# Designing a minibinder for a SET domain methyltransferase

The target is a SET domain-containing protein-lysine N-methyltransferase from Ignavibacteriota.

Target sequence: MKSLDKGWEDKFVIKKSKIKGAGKGVFATKEIKKGEHIGYYTGKAIKAKQLDKEPYISSLFILQITKNHFIYGEGKESNFVSFINHSNKPNAELIVSTRWKTGRIAAIRKIKPGEEIFYNYSDGYWKALEKTPG

Starting binder, 94 residues: QSFELLFAEGPDSQRGQIINRIARRIQLEAAREVRERGGGADLEEVVRETAERVIEDFAERMDPALAEEIRREAERVVAEHPDVFLEYARRALQ

Structure prediction before any mutation:
Amino acid sequence: MKSLDKGWEDKFVIKKSKIKGAGKGVFATKEIKKGEHIGYYTGKAIKAKQLDKEPYISSLFILQITKNHFIYGEGKESNFVSFINHSNKPNAELIVSTRWKTGRIAAIRKIKPGEEIFYNYSDGYWKALEKTPG
Amino acid sequence: QSFELLFAEGPDSQRGQIINRIARRIQLEAAREVRERGGGADLEEVVRETAERVIEDFAERMDPALAEEIRREAERVVAEHPDVFLEYARRALQ
Repeated sequence: MKSLDKGWEDKFVIKKSKIKGAGKGVFATKEIKKGEHIGYYTGKAIKAKQLDKEPYISSLFILQITKNHFIYGEGKESNFVSFINHSNKPNAELIVSTRWKTGRIAAIRKIKPGEEIFYNYSDGYWKALEKTPG
Repeated sequence: QSFELLFAEGPDSQRGQIINRIARRIQLEAAREVRERGGGADLEEVVRETAERVIEDFAERMDPALAEEIRREAERVVAEHPDVFLEYARRALQ
């Protein structure tokens, strides 16, 4: 998974986000076309039950693919995509494949060099509490 | 009450995932606190105190705009669905 976006540094850089308090973000260094693939969110695959304990229970770097499939976006297996921040006015989108258990980011419009990449974390529904492990 | 109705825009929402994880952590930590206090525990007080702490632990590490959304939604879930948390905490006394 991590090797799928080898060479990403040609078009992107990680640096301080333009959003106060967001820490680092991902910026385009070249033009990105509408619909262009930006990257896969990589990391260790974990199940819902594993979210009950550290390091997962407190992590902000968790991407949900299905009710029972999550990607832990920190550490050795993670990549630059986990640094992409949220916006209600995004220039990219998260595309989830439940069949292939992947999440990837793609541009929803042309992105100019120097722009920070954002997708909307709030797209779609969130899960009911009664589905927690119990 | 089911969080599934709050995912009207798609099957997997990262904001909803965050809210679910906050809710789950509240359940686990409140249950642990109730076990430590024993049969005299005020379950509602423990849940309320735990919720405040957990929500802020997540929110303080987010950008301000996302944090405000997360606080508002998590606090609403706790206020509107207290039985979800109280039932789990009560099981800790068994």

The site includes the target's stretch from Leu51 to Ile65, loops bearing His86, Asn88 and Tyr121, and a helix carrying Tyr125 and Trp126. All structures and binding outcomes here are computed, not measured. Each mutant is made from the running best and compared with it, and mutations are always in the binder.

## Gln14Leu

Problem: Gln14, in helix 2, touches the target's Leu63, Leu94 and Tyr121 and hydrogen-bonds to the backbones of Gln64 and Tyr121. What does leucine do here?

Solution: Computed binding goes down, and no reliable pose emerges. Leucine's side chain cannot hydrogen-bond, so this pocket probably needs a polar tip. Gln14 stays.

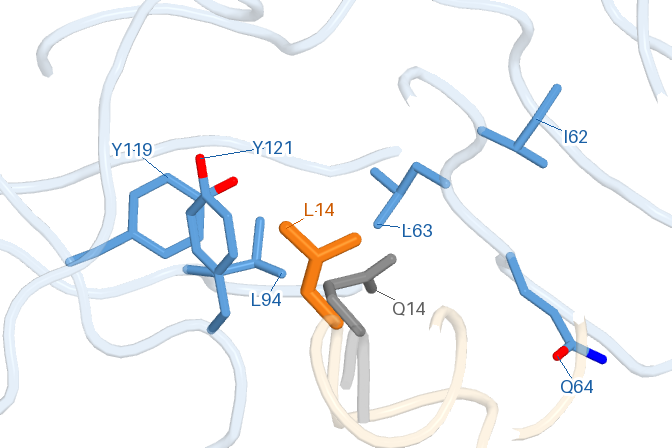
Gln14Leu near Leu63, Gln64 and Tyr121, with the old side chain gray, the new one orange and target residues blue. In every panel, a dashed line is a polar contact in that particular model; only those that persist from model to model count as bonds in the text.

## Arg24Leu

Problem: Arg24, in helix 2, forms a salt bridge with the target's Asp52. How does leucine compare?

Solution: It comes out behind in the prediction, with the binder's placement uncertain. Losing the charge pair is the likely cause, and Arg24 stays.

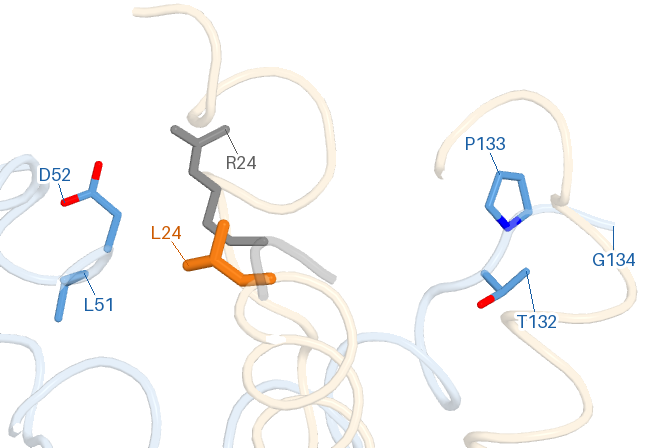
Arg24Leu near the target's Leu51 and Asp52.

## Pro11Ser

Problem: Pro11, in helix 1, only grazes the target's Lys127. What follows from serine?

Solution: Computed binding goes up, making this the running best. The pose shifts and Ser11 brushes the target's Gln64. The binder's Gln14 trades its contacts with Gln64's backbone and Leu94 for a hydrogen bond to Tyr41 and contact with Tyr119. Removing the rigid proline may let this segment settle differently.

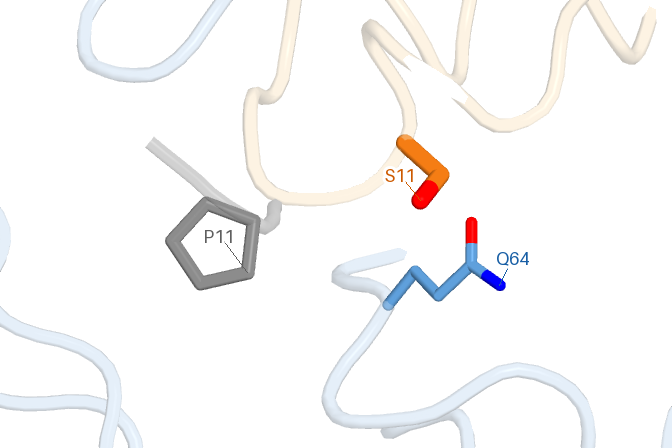
Pro11Ser near the target's Gln64, with the old binder laid onto the new pose.

## Glu69Met

Problem: Glu69, in helix 4, hydrogen-bonds to the target's Asn88. What is the effect of methionine?

Solution: The mutant is expected to be a much weaker binder and has no dependable pose. Methionine is a poor hydrogen-bond acceptor, which probably matters beside Asn88. Glu69 stays.

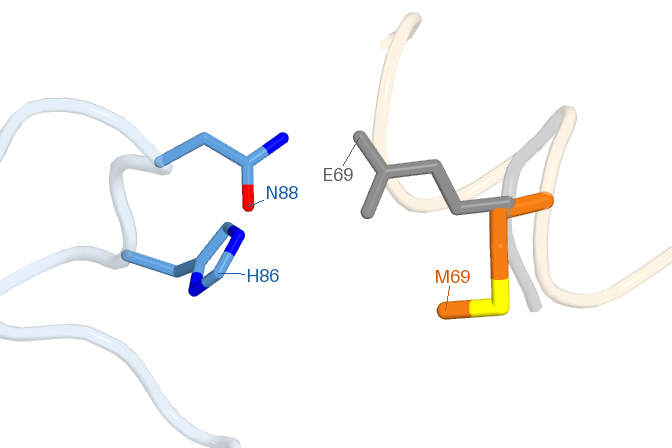
Glu69Met near the target's His86 and Asn88.

## Ala8Val, Ser13Lys and Glu69Asp

Problem: Ala8, in helix 1, has no lasting target contact. Loop residue Ser13 touches the target's Ser122 and Tyr125, and Glu69 bonds to Asn88. How do the three mutations fare?

Solution: Computed binding drops sharply, the pose is uncertain, and all are discarded. Lysine might crowd the loop or aspartate fall short of Asn88, but their effects cannot be separated.

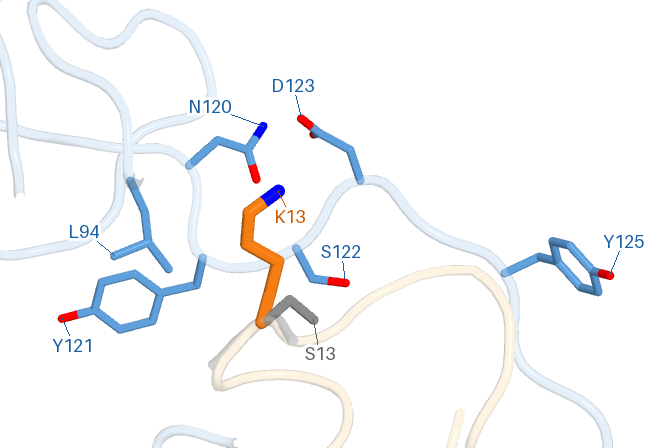
Ser13Lys near the target's Tyr121, Ser122 and Tyr125.

## Leu28Asn, Pro64Ala and Leu66Tyr

Problem: Leu28, in helix 2, rests against the target's Asp52. In helix 4, Pro64 skims the target's Lys20, and Leu66 meets His86 and Tyr121. What happens when all three change?

Solution: The mutant comes out far behind in the prediction, without a trustworthy pose, and is dropped. Tyrosine may be too bulky, though either other mutation could be responsible.

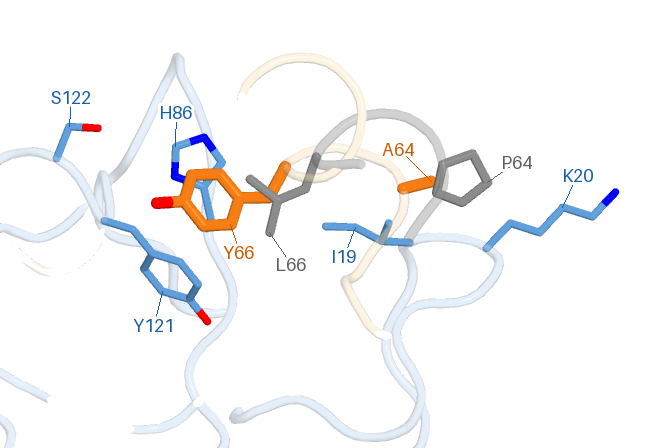
Leu66Tyr and Pro64Ala near the target's Lys20, His86 and Tyr121.

## Gly10Lys, Arg25Leu and Phe58Thr

Problem: Gly10, in helix 1, grazes the target's Tyr125. Arg25, in helix 2, touches Ile57 and hydrogen-bonds to Ser58. Phe58, in helix 3, covers the target's Ser58 and Leu60. What do these mutations do together?

Solution: Computed binding falls steeply and placement is unreliable, so none is kept. Losing both a hydrogen bond and an aromatic ring at one patch is a plausible cause.

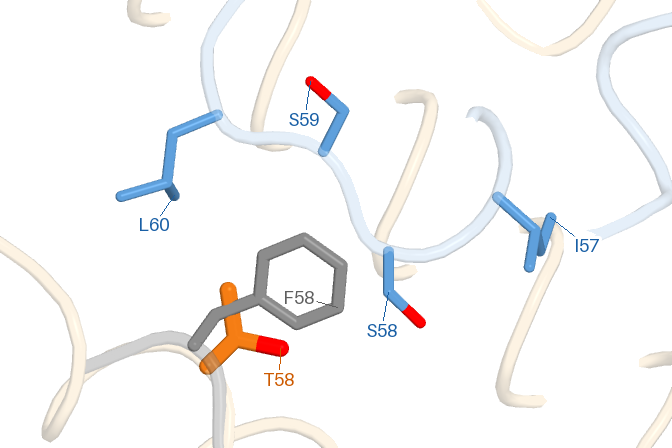
Phe58Thr near the target's Ser58 and Leu60, with the mutant laid onto the earlier design's pose.

## Asp12His, Asp63Gly and Ala65Glu

Problem: Loop residue Asp12 touches the target's Gly124, and loop residue Asp63 touches Ile19, Gly21 and Ala22. Ala65, in helix 4, has no steady partner. How does this combination compare?

Solution: It comes out ahead in the prediction and becomes the running best. His12 meets the target's Val96, Gly63 retains only faint contacts, and Glu65 hydrogen-bonds to Asn88. The binder's Gln14 leaves Tyr41 and Tyr119 and bonds to Leu60's backbone. The added bond to Asn88 may help, but no mutation can be credited alone.

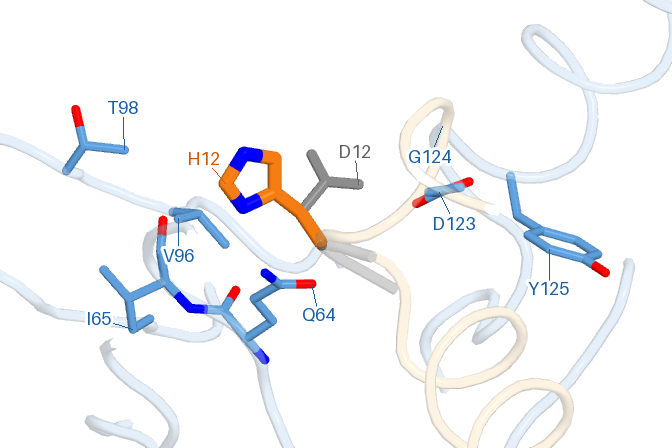
Asp12His near the target's Val96, Gly124 and Tyr125.

## Ile19Val

Problem: The binder's Ile19, in helix 2, leans on the target's Tyr125. What does the smaller valine do?

Solution: Computed binding is about unchanged. Val19 has no steady target contact, suggesting that the original one contributes little. The running best keeps Ile19.

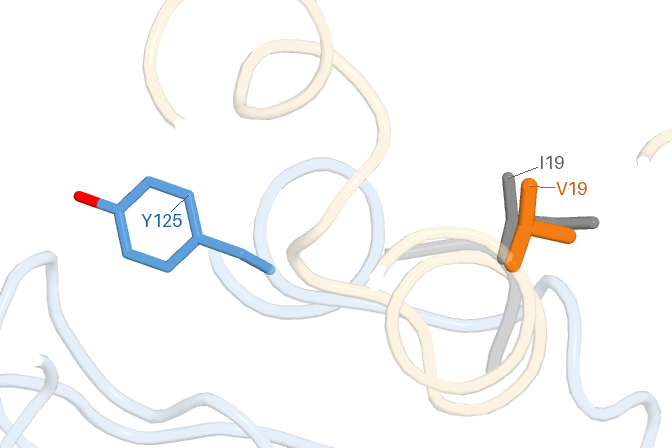
Ile19Val near the target's Tyr125.

## Leu66Val

Problem: The binder's Leu66 lies against the target's His86 and Tyr121. How does valine fare there?

Solution: The mutant is expected to be a weaker binder. Val66 loses both contacts, apparently because it is too short to reach. Leu66 stays.

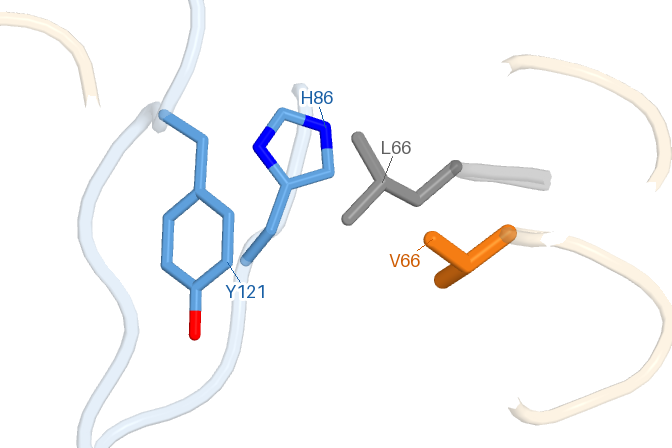
Leu66Val near the target's His86 and Tyr121.

## Gly10Ile, Ile19Trp and Phe58Trp

Problem: The binder's Gly10 skims the target's Gly124, Tyr125 and Ala128. Ile19 touches Tyr125, and Phe58 covers Ser58 and Leu60. What comes of enlarging all three?

Solution: Computed binding goes far down, with no credible pose, and the set is dropped. Crowding is plausible but cannot be assigned to one position.

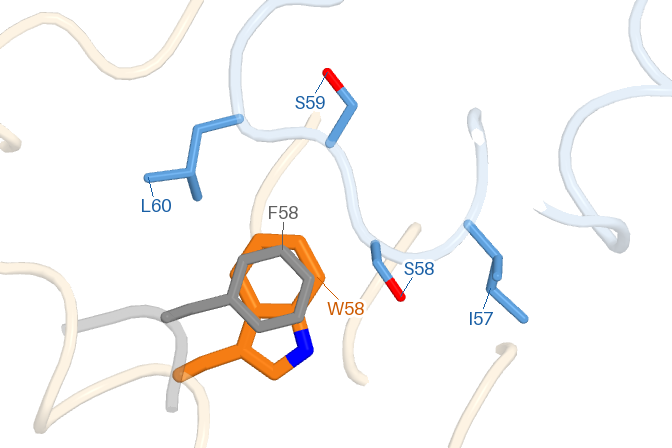
Phe58Trp near the target's Ser58 and Leu60.

## Phe58Asn

Problem: The binder's Phe58 sits against the target's Ser58 and Leu60. What does a small polar side chain do here?

Solution: Asparagine comes out behind in the prediction, so Phe58 stays. Asn58 keeps Leu60 but loses Ser58. The pose shifts, breaking hydrogen bonds from the binder's Ser11 to Gln64 and Gln14 to Leu60's backbone. A nonpolar ring probably suits this patch better.

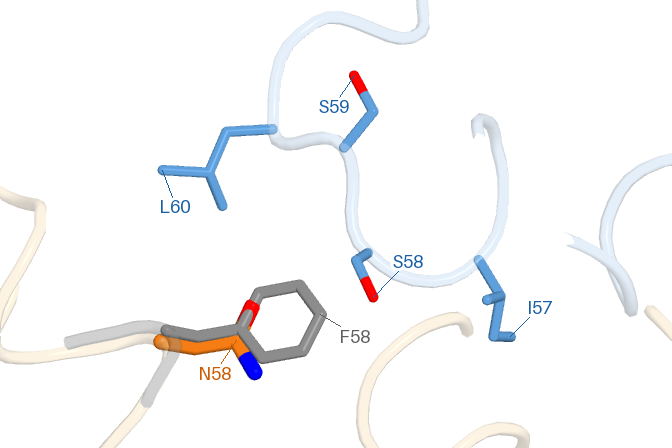
Phe58Asn near the target's Ile57, Ser58 and Leu60.

## Phe58Tyr

Problem: Tyrosine adds a hydroxyl to the same ring, beside the target's Ser58 and Leu60. What is the result?

Solution: Computed binding goes down, and Phe58 stays. Tyr58 keeps both contacts and hydrogen-bonds to the backbone of the target's Ile57, yet the same Ser11 and Gln14 bonds disappear. The local gain may come at the expense of fit elsewhere.

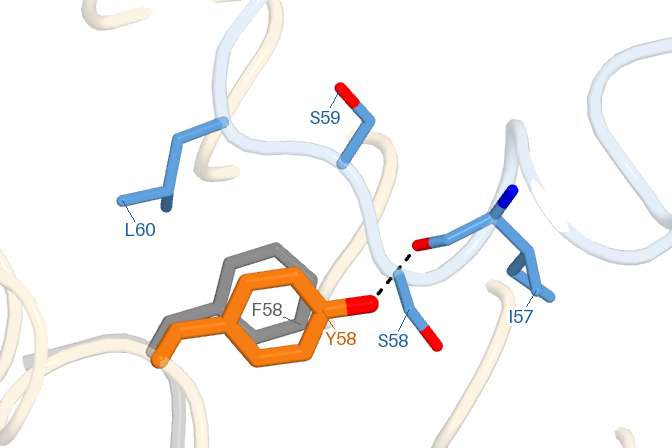
Phe58Tyr near the target's Ile57, Ser58 and Leu60.

## Arg15Ala

Problem: Arg15, in helix 2, shares a backbone hydrogen bond with the target's Tyr121 and touches Tyr121, Ser122, Tyr125 and Trp126. How does alanine compare?

Solution: The mutant is expected to be a stronger binder and becomes the running best. Ala15 keeps the backbone bond and the Ser122 contact. The binder's Gln14 gives up Leu60's backbone, regains its bond to Tyr41 and touches Leu63 and Tyr119. Less bulk may let Gln14 seat better.

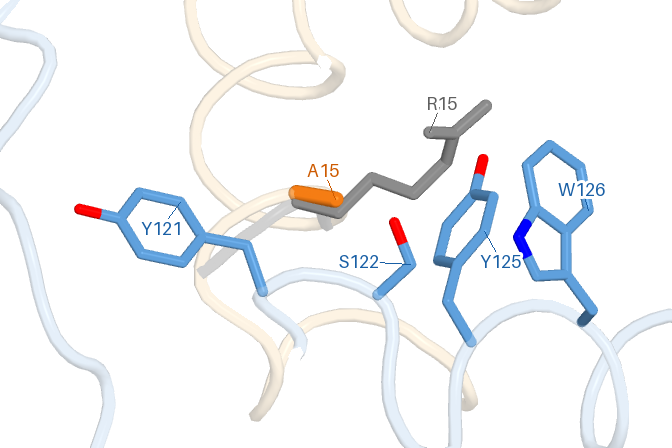
Arg15Ala near the target's Tyr121, Ser122, Tyr125 and Trp126.

## Ile18Glu

Problem: Ile18, in helix 2, rests on the target's Leu60. What is the effect of glutamate?

Solution: Computed binding falls sharply and the pose becomes uncertain. Burying a charge against leucine is probably costly. Ile18 stays.

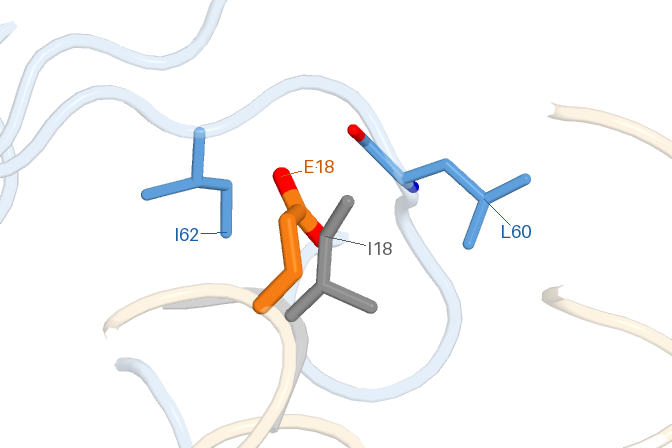
Ile18Glu near the target's Leu60 and Ile62.

## Ser13Met

Problem: The binder's Ser13 now lightly touches the target's Tyr121, Ser122, Asp123 and Tyr125. What does methionine do in this loop?

Solution: It comes out far behind in the prediction, so Ser13 stays. Met13 lies against Tyr125, while the binder's Gln14 loses Leu63 and both Glu65 and Glu69 lose His86. A long side chain may disturb the fit, consistent with the earlier mutant containing Lys13.

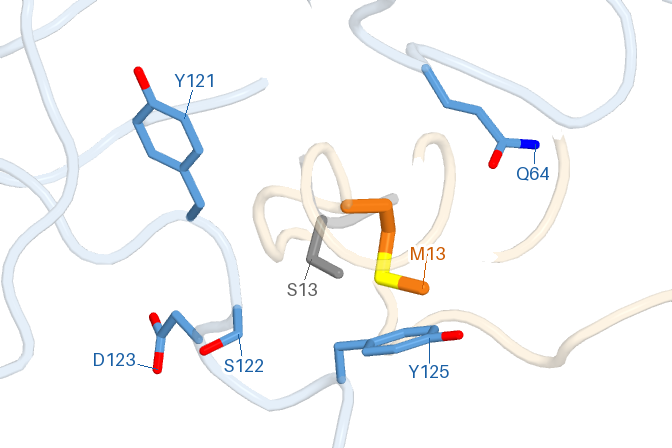
Ser13Met near the target's Ser122, Asp123 and Tyr125.

## Arg61Tyr, Glu65Met and Leu66Phe

Problem: Arg61, in helix 3, touches the target's Leu60 and hydrogen-bonds to Ser58's backbone. Glu65 touches His86 and bonds to Asn88, and Leu66 meets His86 and Tyr121. How do these replacements fare?

Solution: The mutant is expected to be a far weaker binder and is discarded. Phe66 keeps both partners, but Tyr61 only grazes Leu60 and Met65 only brushes Asn88. The lost hydrogen bonds are a likely cause, though no mutation is isolated.

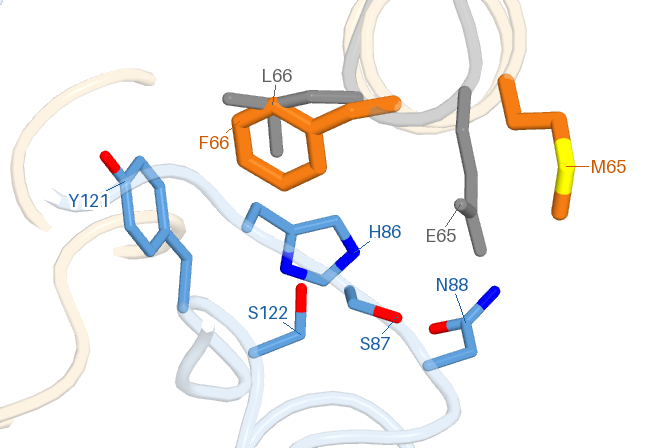
Leu66Phe and Glu65Met near the target's His86, Asn88 and Tyr121.

## The final design

The overall best carries Pro11Ser, Asp12His, Arg15Ala, Asp63Gly and Ala65Glu. It comes out far ahead of the start in the prediction, with a confidently modelled interface.

Final sequence: QSFELLFAEGSHSQAGQIINRIARRIQLEAAREVRERGGGADLEEVVRETAERVIEDFAERMGPELAEEIRREAERVVAEHPDVFLEYARRALQ

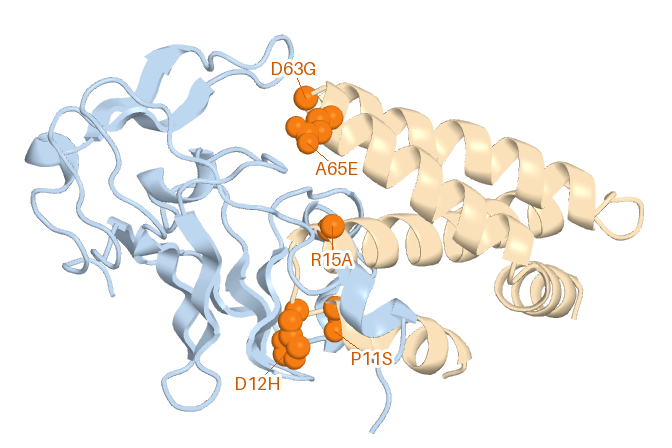
The final complex, with the target pale blue, the binder pale orange and mutated side chains as orange spheres.

## What this target wants

The predictions favor a polar Gln14 reaching the target's Tyr41, flanked by small residues at binder positions 13 and 15, with backbone bonds to Tyr121. They also favor serine over proline at 11.

Around the target's Leu60, they favor nonpolar Ile18 and Phe58. Nearby, Arg24 pairs with Asp52, while Arg25 and Arg61 bond to Ser58, although those two were changed only in combinations. At the target's His86 and Asn88, the favored arrangement is Leu66 with hydrogen-bonding glutamates at 69 and, less certainly, 65.

The predictions disfavor nonpolar replacements at binder positions 14, 24 and 69, a negative charge at 18, a long side chain at 13, a shorter one at 66, and polar groups at 58.